The target is a bacterial cupin type-2 domain-containing protein.

Target sequence: MTKEEFSKIDKFGVCEPNEAFAKYFIGQSFLKPLTDTKKGEFPIFNVTFEPGCRNNWHVHHAMKGGGQVLICTAGNGWYQEWGKEAVSMEAGSIVVIPANVKHWHGAKKDSWFSHITFEPAGEGTSNEWLEPVSDEEYGKLGE

Starting nanobody, numbered sequentially along the chain: EVQLVESGGGVVQPGGSLRLSCVASRITYSLGLMAWYRQTPGNQRDWLATIDRRGIPGYADSVKGRFTVSRDNAKNTVYLQMNSLRPEDTALYYCRDPDYNYWGQGTLVTVSS

Backbone model:
Amino acid sequence: MTKEEFSKIDKFGVCEPNEAFAKYFIGQSFLKPLTDTKKGEFPIFNVTFEPGCRNNWHVHHAMKGGGQVLICTAGNGWYQEWGKEAVSMEAGSIVVIPANVKHWHGAKKDSWFSHITFEPAGEGTSNEWLEPVSDEEYGKLGE
Amino acid sequence: EVQLVESGGGVVQPGGSLRLSCVASRITYSLGLMAWYRQTPGNQRDWLATIDRRGIPGYADSVKGRFTVSRDNAKNTVYLQMNSLRPEDTALYYCRDPDYNYWGQGTLVTVSS
Repeated sequence: MTKEEFSKIDKFGVCEPNEAFAKYFIGQSFLKPLTDTKKGEFPIFNVTFEPGCRNNWHVHHAMKGGGQVLICTAGNGWYQEWGKEAVSMEAGSIVVIPANVKHWHGAKKDSWFSHITFEPAGEGTSNEWLEPVSDEEYGKLGE
Repeated sequence: EVQLVESGGGVVQPGGSLRLSCVASRITYSLGLMAWYRQTPGNQRDWLATIDRRGIPGYADSVKGRFTVSRDNAKNTVYLQMNSLRPEDTALYYCRDPDYNYWGQGTLVTVSS
């Protein structure tokens, strides 16, 4: 599936390259703010991953609340918590990631993947990027 | 609500240097990854540099070797040292917290003789 074909499936479209975060991804991703934070609106993003693209292991720290919500809008992806098996995501999948849990997510090797994301309200929050998901570890995952 | 304020912009001759600062206030969280962008009239904002919470930077090719990003976490401040400035570096410079899409109001840099 081409970028152009996938952009027609993902209602939010593919936007600009995710340059600010690029060093914490293997492969190409795109990020589109869906709300206007200059107007004080709650920050919500659509993130698009090319086939094989995934982010590094990371943690959304919080003393209370926090974490991350993923809502798959198109394509097929992986979500994995440290020490657990990877879980497939498809359009309509919702993953609620608790604060303080080391995890990663990204596209399957032969699929584009888009998801909406936001951070639930929390106290004492911070975000920490960790090691890449190596080609070796990623390659052990199926379809 | 978090407030990002850039400062240090001004008028400088080609070949000159400026140091920009971005101070984050009213924070209820710890700053993570921070970024610098610039914008000329009628154009989209261009990403320039990113710095993570440990101080490890990344740069766009257009500024690599001339610009240096750094941070002081105790002061919730991020810096952009700009050297060997050129007329095409004239722009409004913004800092951004990409995790929440918060932007400052910008500081103007003009490079002209």

All structures and binding outcomes here are predictions from computer models of the complex, and none was measured.

## Step 1: Y29M

With Y29M in CDR1, the modelled interaction got weaker. The tyrosine had rested against target T125, whereas methionine lay against G124. Binder Y100 gained a hydrogen bond to T125, but two others disappeared: the backbone bond from binder S30 to T125, and the bond from binder D52 to target Y24. The ring may have helped position CDR1, and the starting design remained the incumbent.

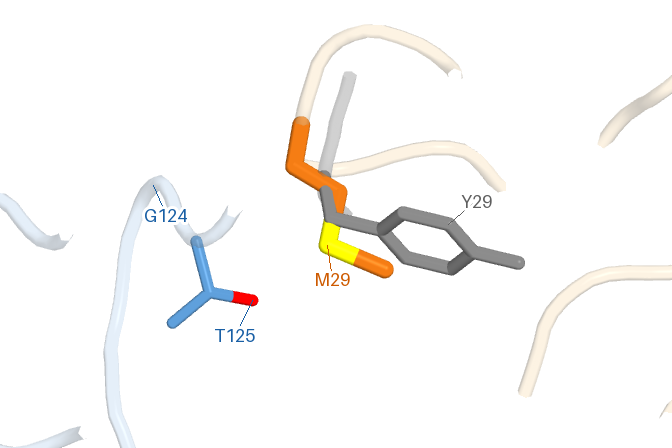
Y29M beside target G124 and T125, with the old side chain in gray, the new one in orange and target residues in blue. Dashes in these pictures mark polar contacts in a single prediction; a bond that most other predictions lack is treated as absent in the text.

## Step 2: P98A

P98A, in CDR3, was predicted to be beneficial and became the incumbent. Proline had touched A20 and F21 on a target helix. Alanine kept only F21, and binder D99 also lost its contact with that ring. Fewer contacts do not explain a gain, although removing proline's backbone constraint may have let the loop settle more comfortably.

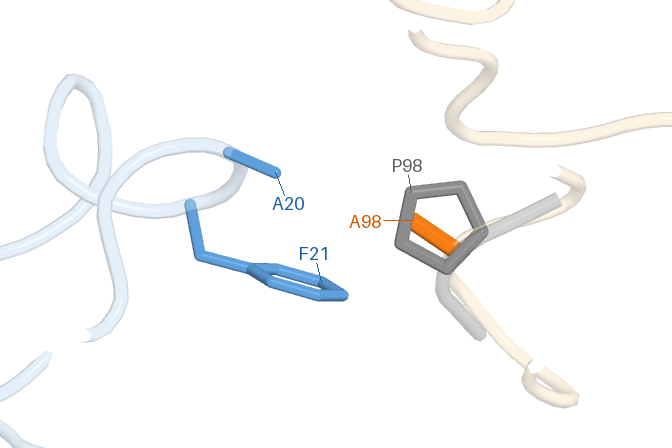
P98A with target A20 and F21.

## Step 3: D99S+Y100N

The CDR3 pair D99S+Y100N was expected to be a much weaker binder and was dropped. In the incumbent, D99 hydrogen-bonded to target N127, while Y100 lay against target P43 and E119 and hydrogen-bonded to the latter. The variant could not be placed reliably on the target. A charge and an aromatic ring had been removed together, so their shares of the loss could not be separated.

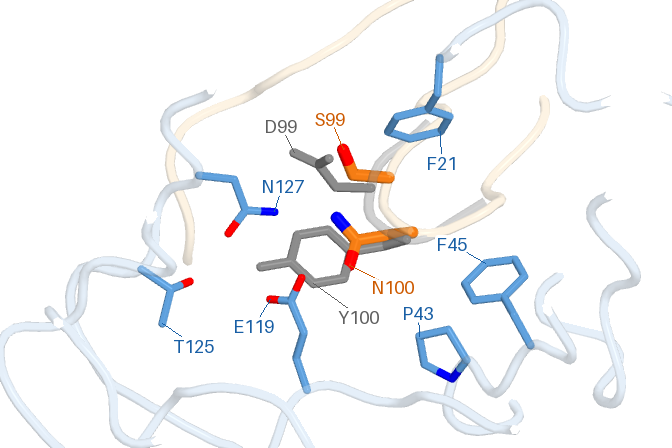
D99S+Y100N with target residues including P43, E119 and N127.

## Step 4: S30R+D99K

Predicted affinity was far lower for S30R+D99K, and the incumbent stood. Binder S30 had paired its backbone with that of target T125, and D99 had bonded to target N127. Both short residues became long, positively charged ones, and no trustworthy binding geometry emerged. Crowding or the charge reversal at 99 could have been responsible.

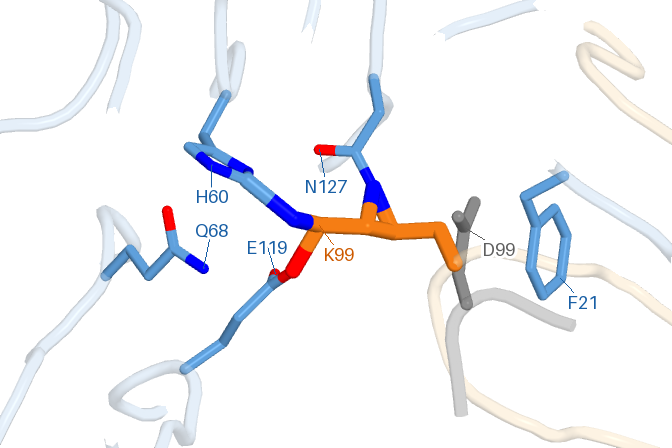
D99K with target F21, H60, Q68, E119 and N127.

## Step 5: D99L

On its own, D99L was predicted to be strongly deleterious and was rejected. Leucine branches like aspartate, but its nonpolar side chain cannot accept a hydrogen bond from target N127. The position of the nanobody again became uncertain, which suggested that this site needed polar chemistry as well as shape.

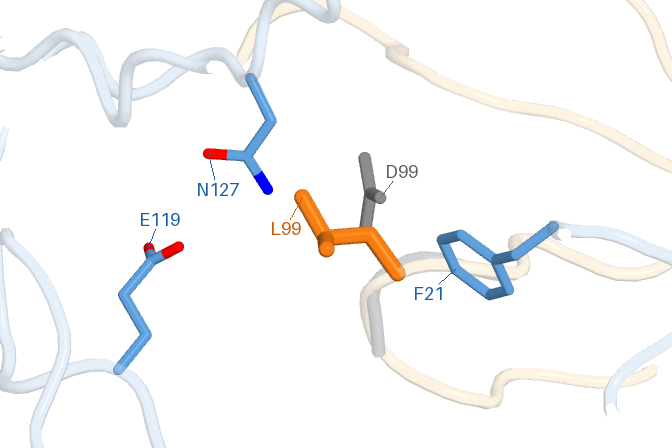
The D99L variant laid onto the earlier design's pose, with target F21, E119 and N127.

## Step 6: D99N

D99N made the modelled interaction much weaker, leaving the incumbent unchanged. Asparagine still touched target N127 but no longer hydrogen-bonded to it. Because the amide is polar and almost the same size as aspartate, the loss pointed to the carboxylate itself, through either its charge or its pair of acceptor oxygens.

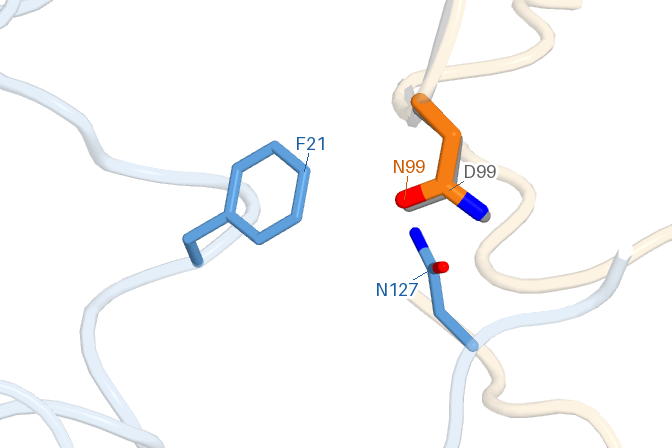
D99N with target F21 and N127.

## Step 7: S30A

S30A was predicted to be neutral, so the incumbent kept its serine. Alanine made the same backbone hydrogen bond to target T125. A bond between main chains needs no particular side-chain group, which would explain why the hydroxyl was dispensable.

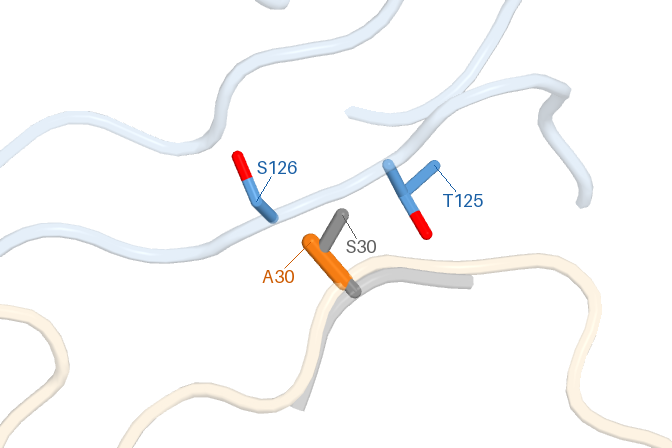
S30A with target T125 and S126.

## Step 8: Y29L+D52E+R96S

Y29L+D52E+R96S, with a mutation in each CDR, gave much lower predicted affinity and was discarded. Binder E52 kept the contacts with target Y24 and added a salt bridge to K23. However, L29 only grazed target T125, and S96 gave up the arginine's faint contacts with target A20 and L31.

Elsewhere, binder S30 lost its bond to T125, L33 its contact with Y24, and T50 its bond to the A20 backbone. The new salt bridge apparently could not offset these scattered losses.

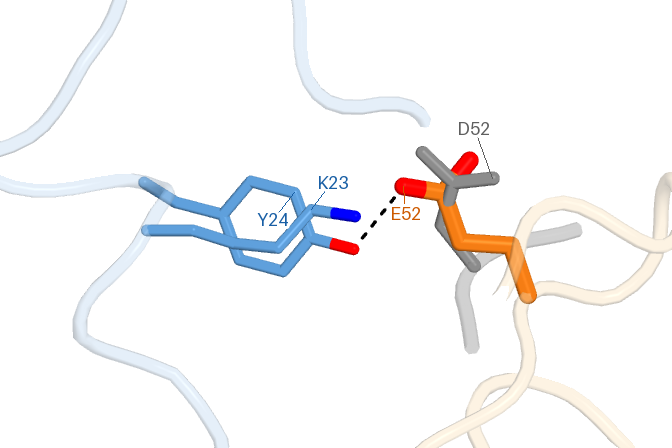
D52E with target K23 and Y24.

## Step 9: Y29L+S30D

The CDR1 pair Y29L+S30D was predicted to be highly deleterious and was not kept. Leucine lay against target T125 as tyrosine had, but D30 made no lasting contact, so the backbone bond was gone. Binder D52 also stopped resting against target Y24. The T125 bond had broken in steps 1 and 8 with serine still present, so aspartate was not necessarily the cause.

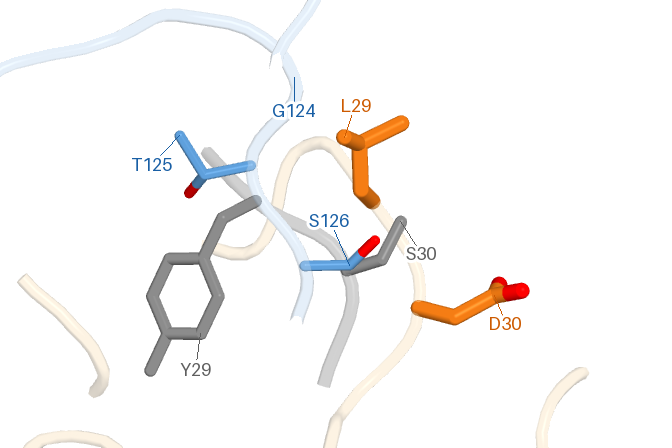
Y29L+S30D with target G124, T125 and S126.

## Step 10: Y29F+A98V+D99E

For Y29F+A98V+D99E, the modelled interaction got far weaker, and the incumbent was retained. Binder F29 stayed against target T125, and V98 reached A20 as well as F21. E99 kept the hydrogen bond to target N127, added one to W129 and touched F21. The only contact lost was between binder R53 and target E128.

The contacts did not account for so large a drop. Larger side chains at 98 and 99 may have strained CDR3, but no mutation was tested alone.

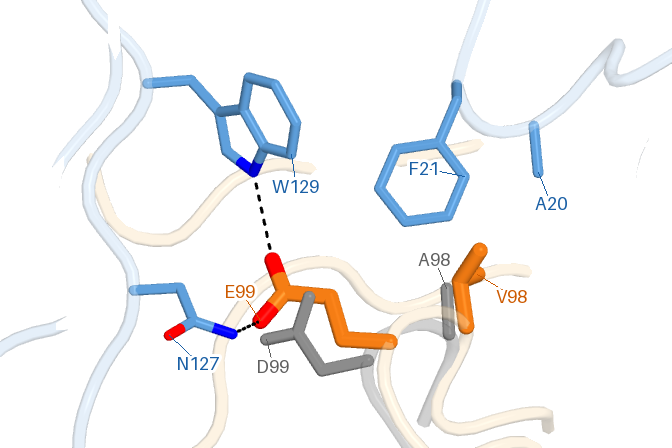
A98V+D99E with target A20, F21, N127 and W129.

## Step 11: Y100R

Predicted affinity fell with Y100R in CDR3, so tyrosine stayed. Arginine formed a salt bridge with target E119 and a hydrogen bond to T125, but gave up the ring's packing against P43 and E119. Charged groups pay a price for shedding water, and the ion pair seemed a poor trade for a ring that supplied both surface contact and a hydrogen bond.

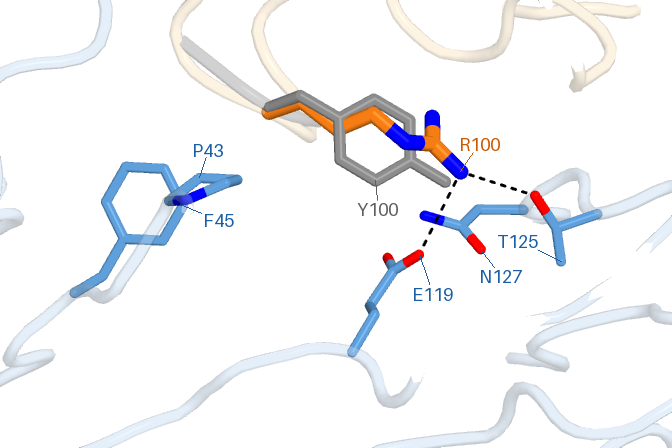
Y100R with target residues including P43, E119 and T125.

## Step 12: R54Y+R96M+Y100K

R54Y+R96M+Y100K was expected to bind far more weakly and did not replace the incumbent. Like arginine, K100 paired with target E119 without reproducing the tyrosine's contact with P43. Binder Y54 only brushed target E128, and M96 had no persistent partner.

Binder R53 gained a bond to the target N127 backbone, while D52 lost its packing with Y24 and P57 its backbone bond to K23. The result agreed with a preference for tyrosine at 100, though the other mutations may have contributed.

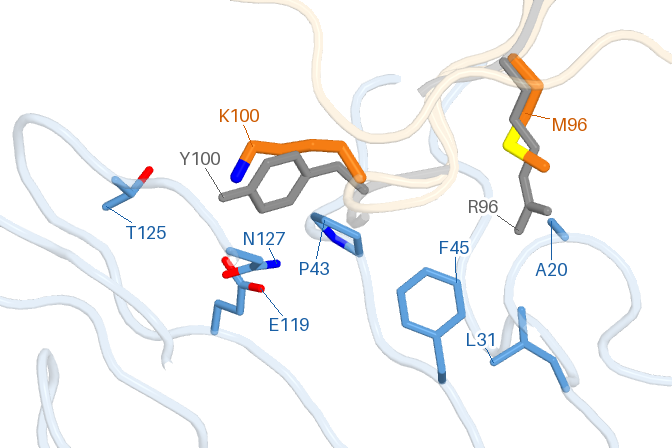
R96M+Y100K with target residues including A20, L31, P43 and E119.

## Step 13: D52V+R54K

The CDR2 pair D52V+R54K raised predicted affinity and became the incumbent. Valine stayed against target Y24 without the aspartate's hydrogen bond. Lysine made a salt bridge to target E128, whereas arginine in the previous incumbent had only skimmed E128 and L130.

Binder S30 gained contact with target S126 and L33 with A20, while R53 lost its contacts with S126 and E128. The salt bridge was a plausible source of the gain, but the two mutations were not separated.

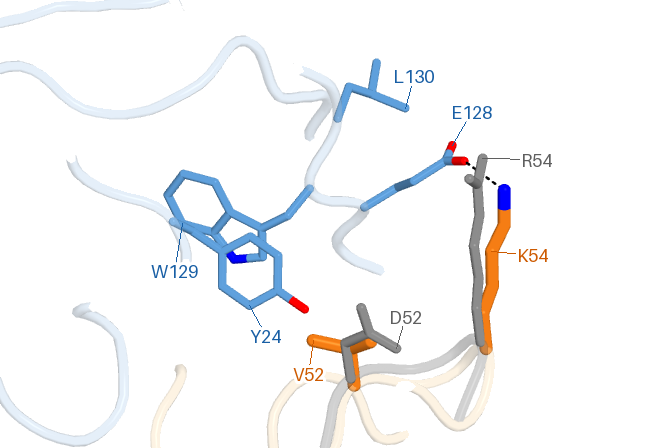
D52V+R54K with target Y24, E128, W129 and L130.

## Step 14: S30A+V52D+G58W

With S30A+V52D+G58W, the modelled interaction got stronger, and all three mutations passed into the incumbent. In CDR2, G58 had made no stable contact. Tryptophan spread across target A20, F21, K23 and Y24 and hydrogen-bonded to the A20 backbone. The restored D52 bonded to Y24 again, and A30 preserved the contacts with target T125 and S126.

Binder I56 gained contact with K23, although the P57 bond to K23, the L33 contact with A20 and the D99 bond to N127 were lost. A large ring covering a partly aromatic patch was an attractive explanation, especially as S30A had been neutral earlier, but the return of D52 could also have mattered.

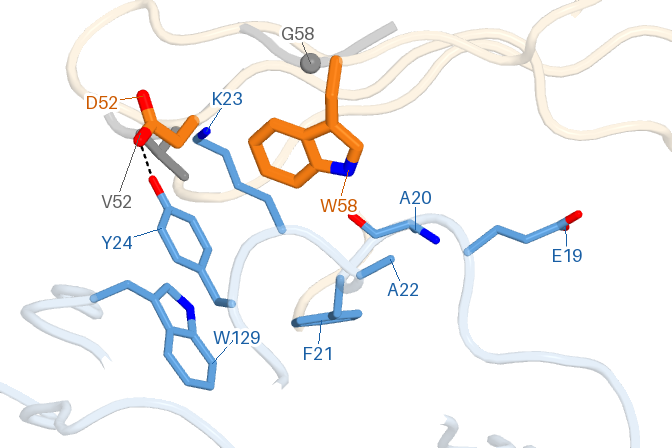
V52D+G58W with target residues including A20, F21, K23 and Y24.

## Step 15: A35M+K54P+I56L

A35M+K54P+I56L was predicted to be severely deleterious and was set aside. Binder M35 pressed against target A20, which alanine had scarcely reached, but W47 and T50 lost their contacts with A20, including the T50 hydrogen bond. P54 lost the lysine's by now marginal contacts with target E128 and W129, and L56 lost the isoleucine's contact with K23. Methionine may have displaced its neighbours, or proline may have reshaped CDR2.

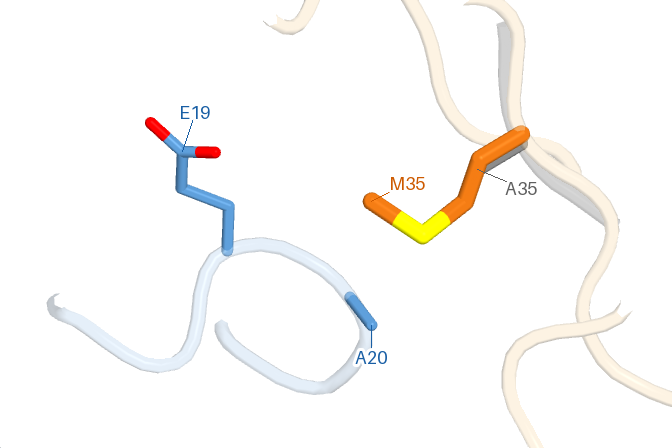
A35M with target E19 and A20.

## Step 16: N101Q

N101Q, in CDR3, lowered predicted affinity sharply and was rejected. Glutamine kept the backbone hydrogen bond to target T37 and the contact with F45, but no longer touched P33. Binder Y100 also came away from target P43, and A30 from S126. The amide was unchanged, so one extra methylene was apparently enough to disturb a close fit.

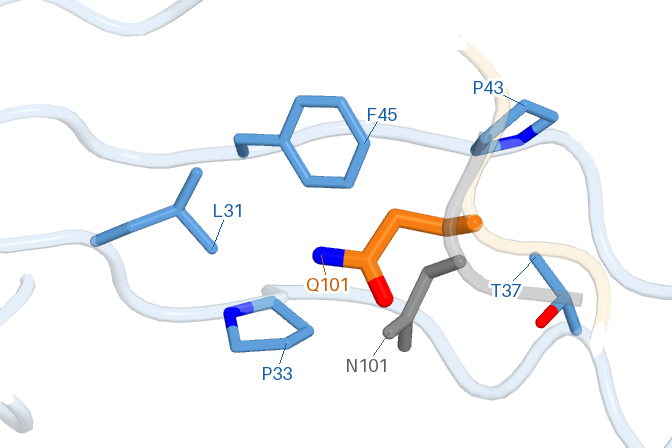
N101Q with target residues including P33, T37, P43 and F45.

## What the target wants

The best design was the incumbent from step 14, which differed from the start by S30A+R54K+G58W+P98A. It was expected to be a much stronger binder, and its interface was modelled with confidence.

Final sequence: EVQLVESGGGVVQPGGSLRLSCVASRITYALGLMAWYRQTPGNQRDWLATIDRKGIPWYADSVKGRFTVSRDNAKNTVYLQMNSLRPEDTALYYCRDADYNYWGQGTLVTVSS

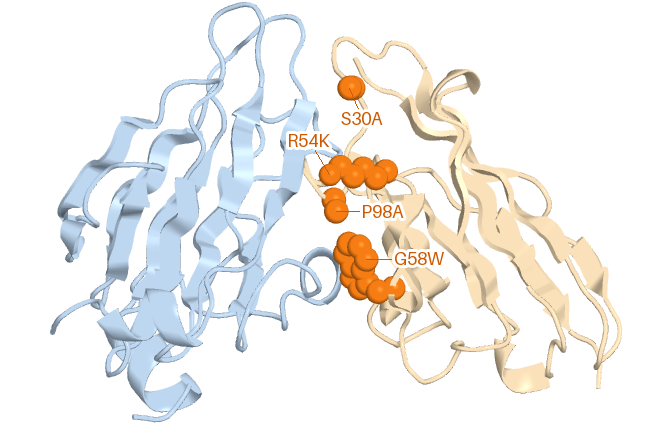
The whole final complex, with the target in pale blue, the binder in pale orange and side chains that differ from the start as orange spheres.

The predictions favored broad coverage of the target's E19 to Y24 stretch. Binder L33, W47, I56 and W58 supplied hydrophobic surface there, while T50, D52 and W58 supplied hydrogen bonds. Alanine at 98 was preferred to proline beside target F21. Valine was also accommodated at 52, and lysine at 54 accompanied a gain, although its salt bridge did not persist.

In CDR3, the predictions favored aspartate at 99, a tyrosine at 100 against target P43 and E119, and the short amide of N101 beside target P33 and F45, with Y102 resting on T37. Every variant that replaced D99 fared much worse, yet its bond to N127 was absent from the final model, so that bond may not be the whole reason. In CDR1, they favored Y29 and a small residue at 30, with the backbone bonded to target T125.

The changes to avoid, by these predictions, were replacing D99 or Y29, trading the Y100 ring for a positive charge, and lengthening N101. Charged residues at 30 and extra bulk at 35 were also suspect, though tested only in combination. A new salt bridge or hydrogen bond was no guarantee of higher predicted affinity, especially when existing packing was lost with it.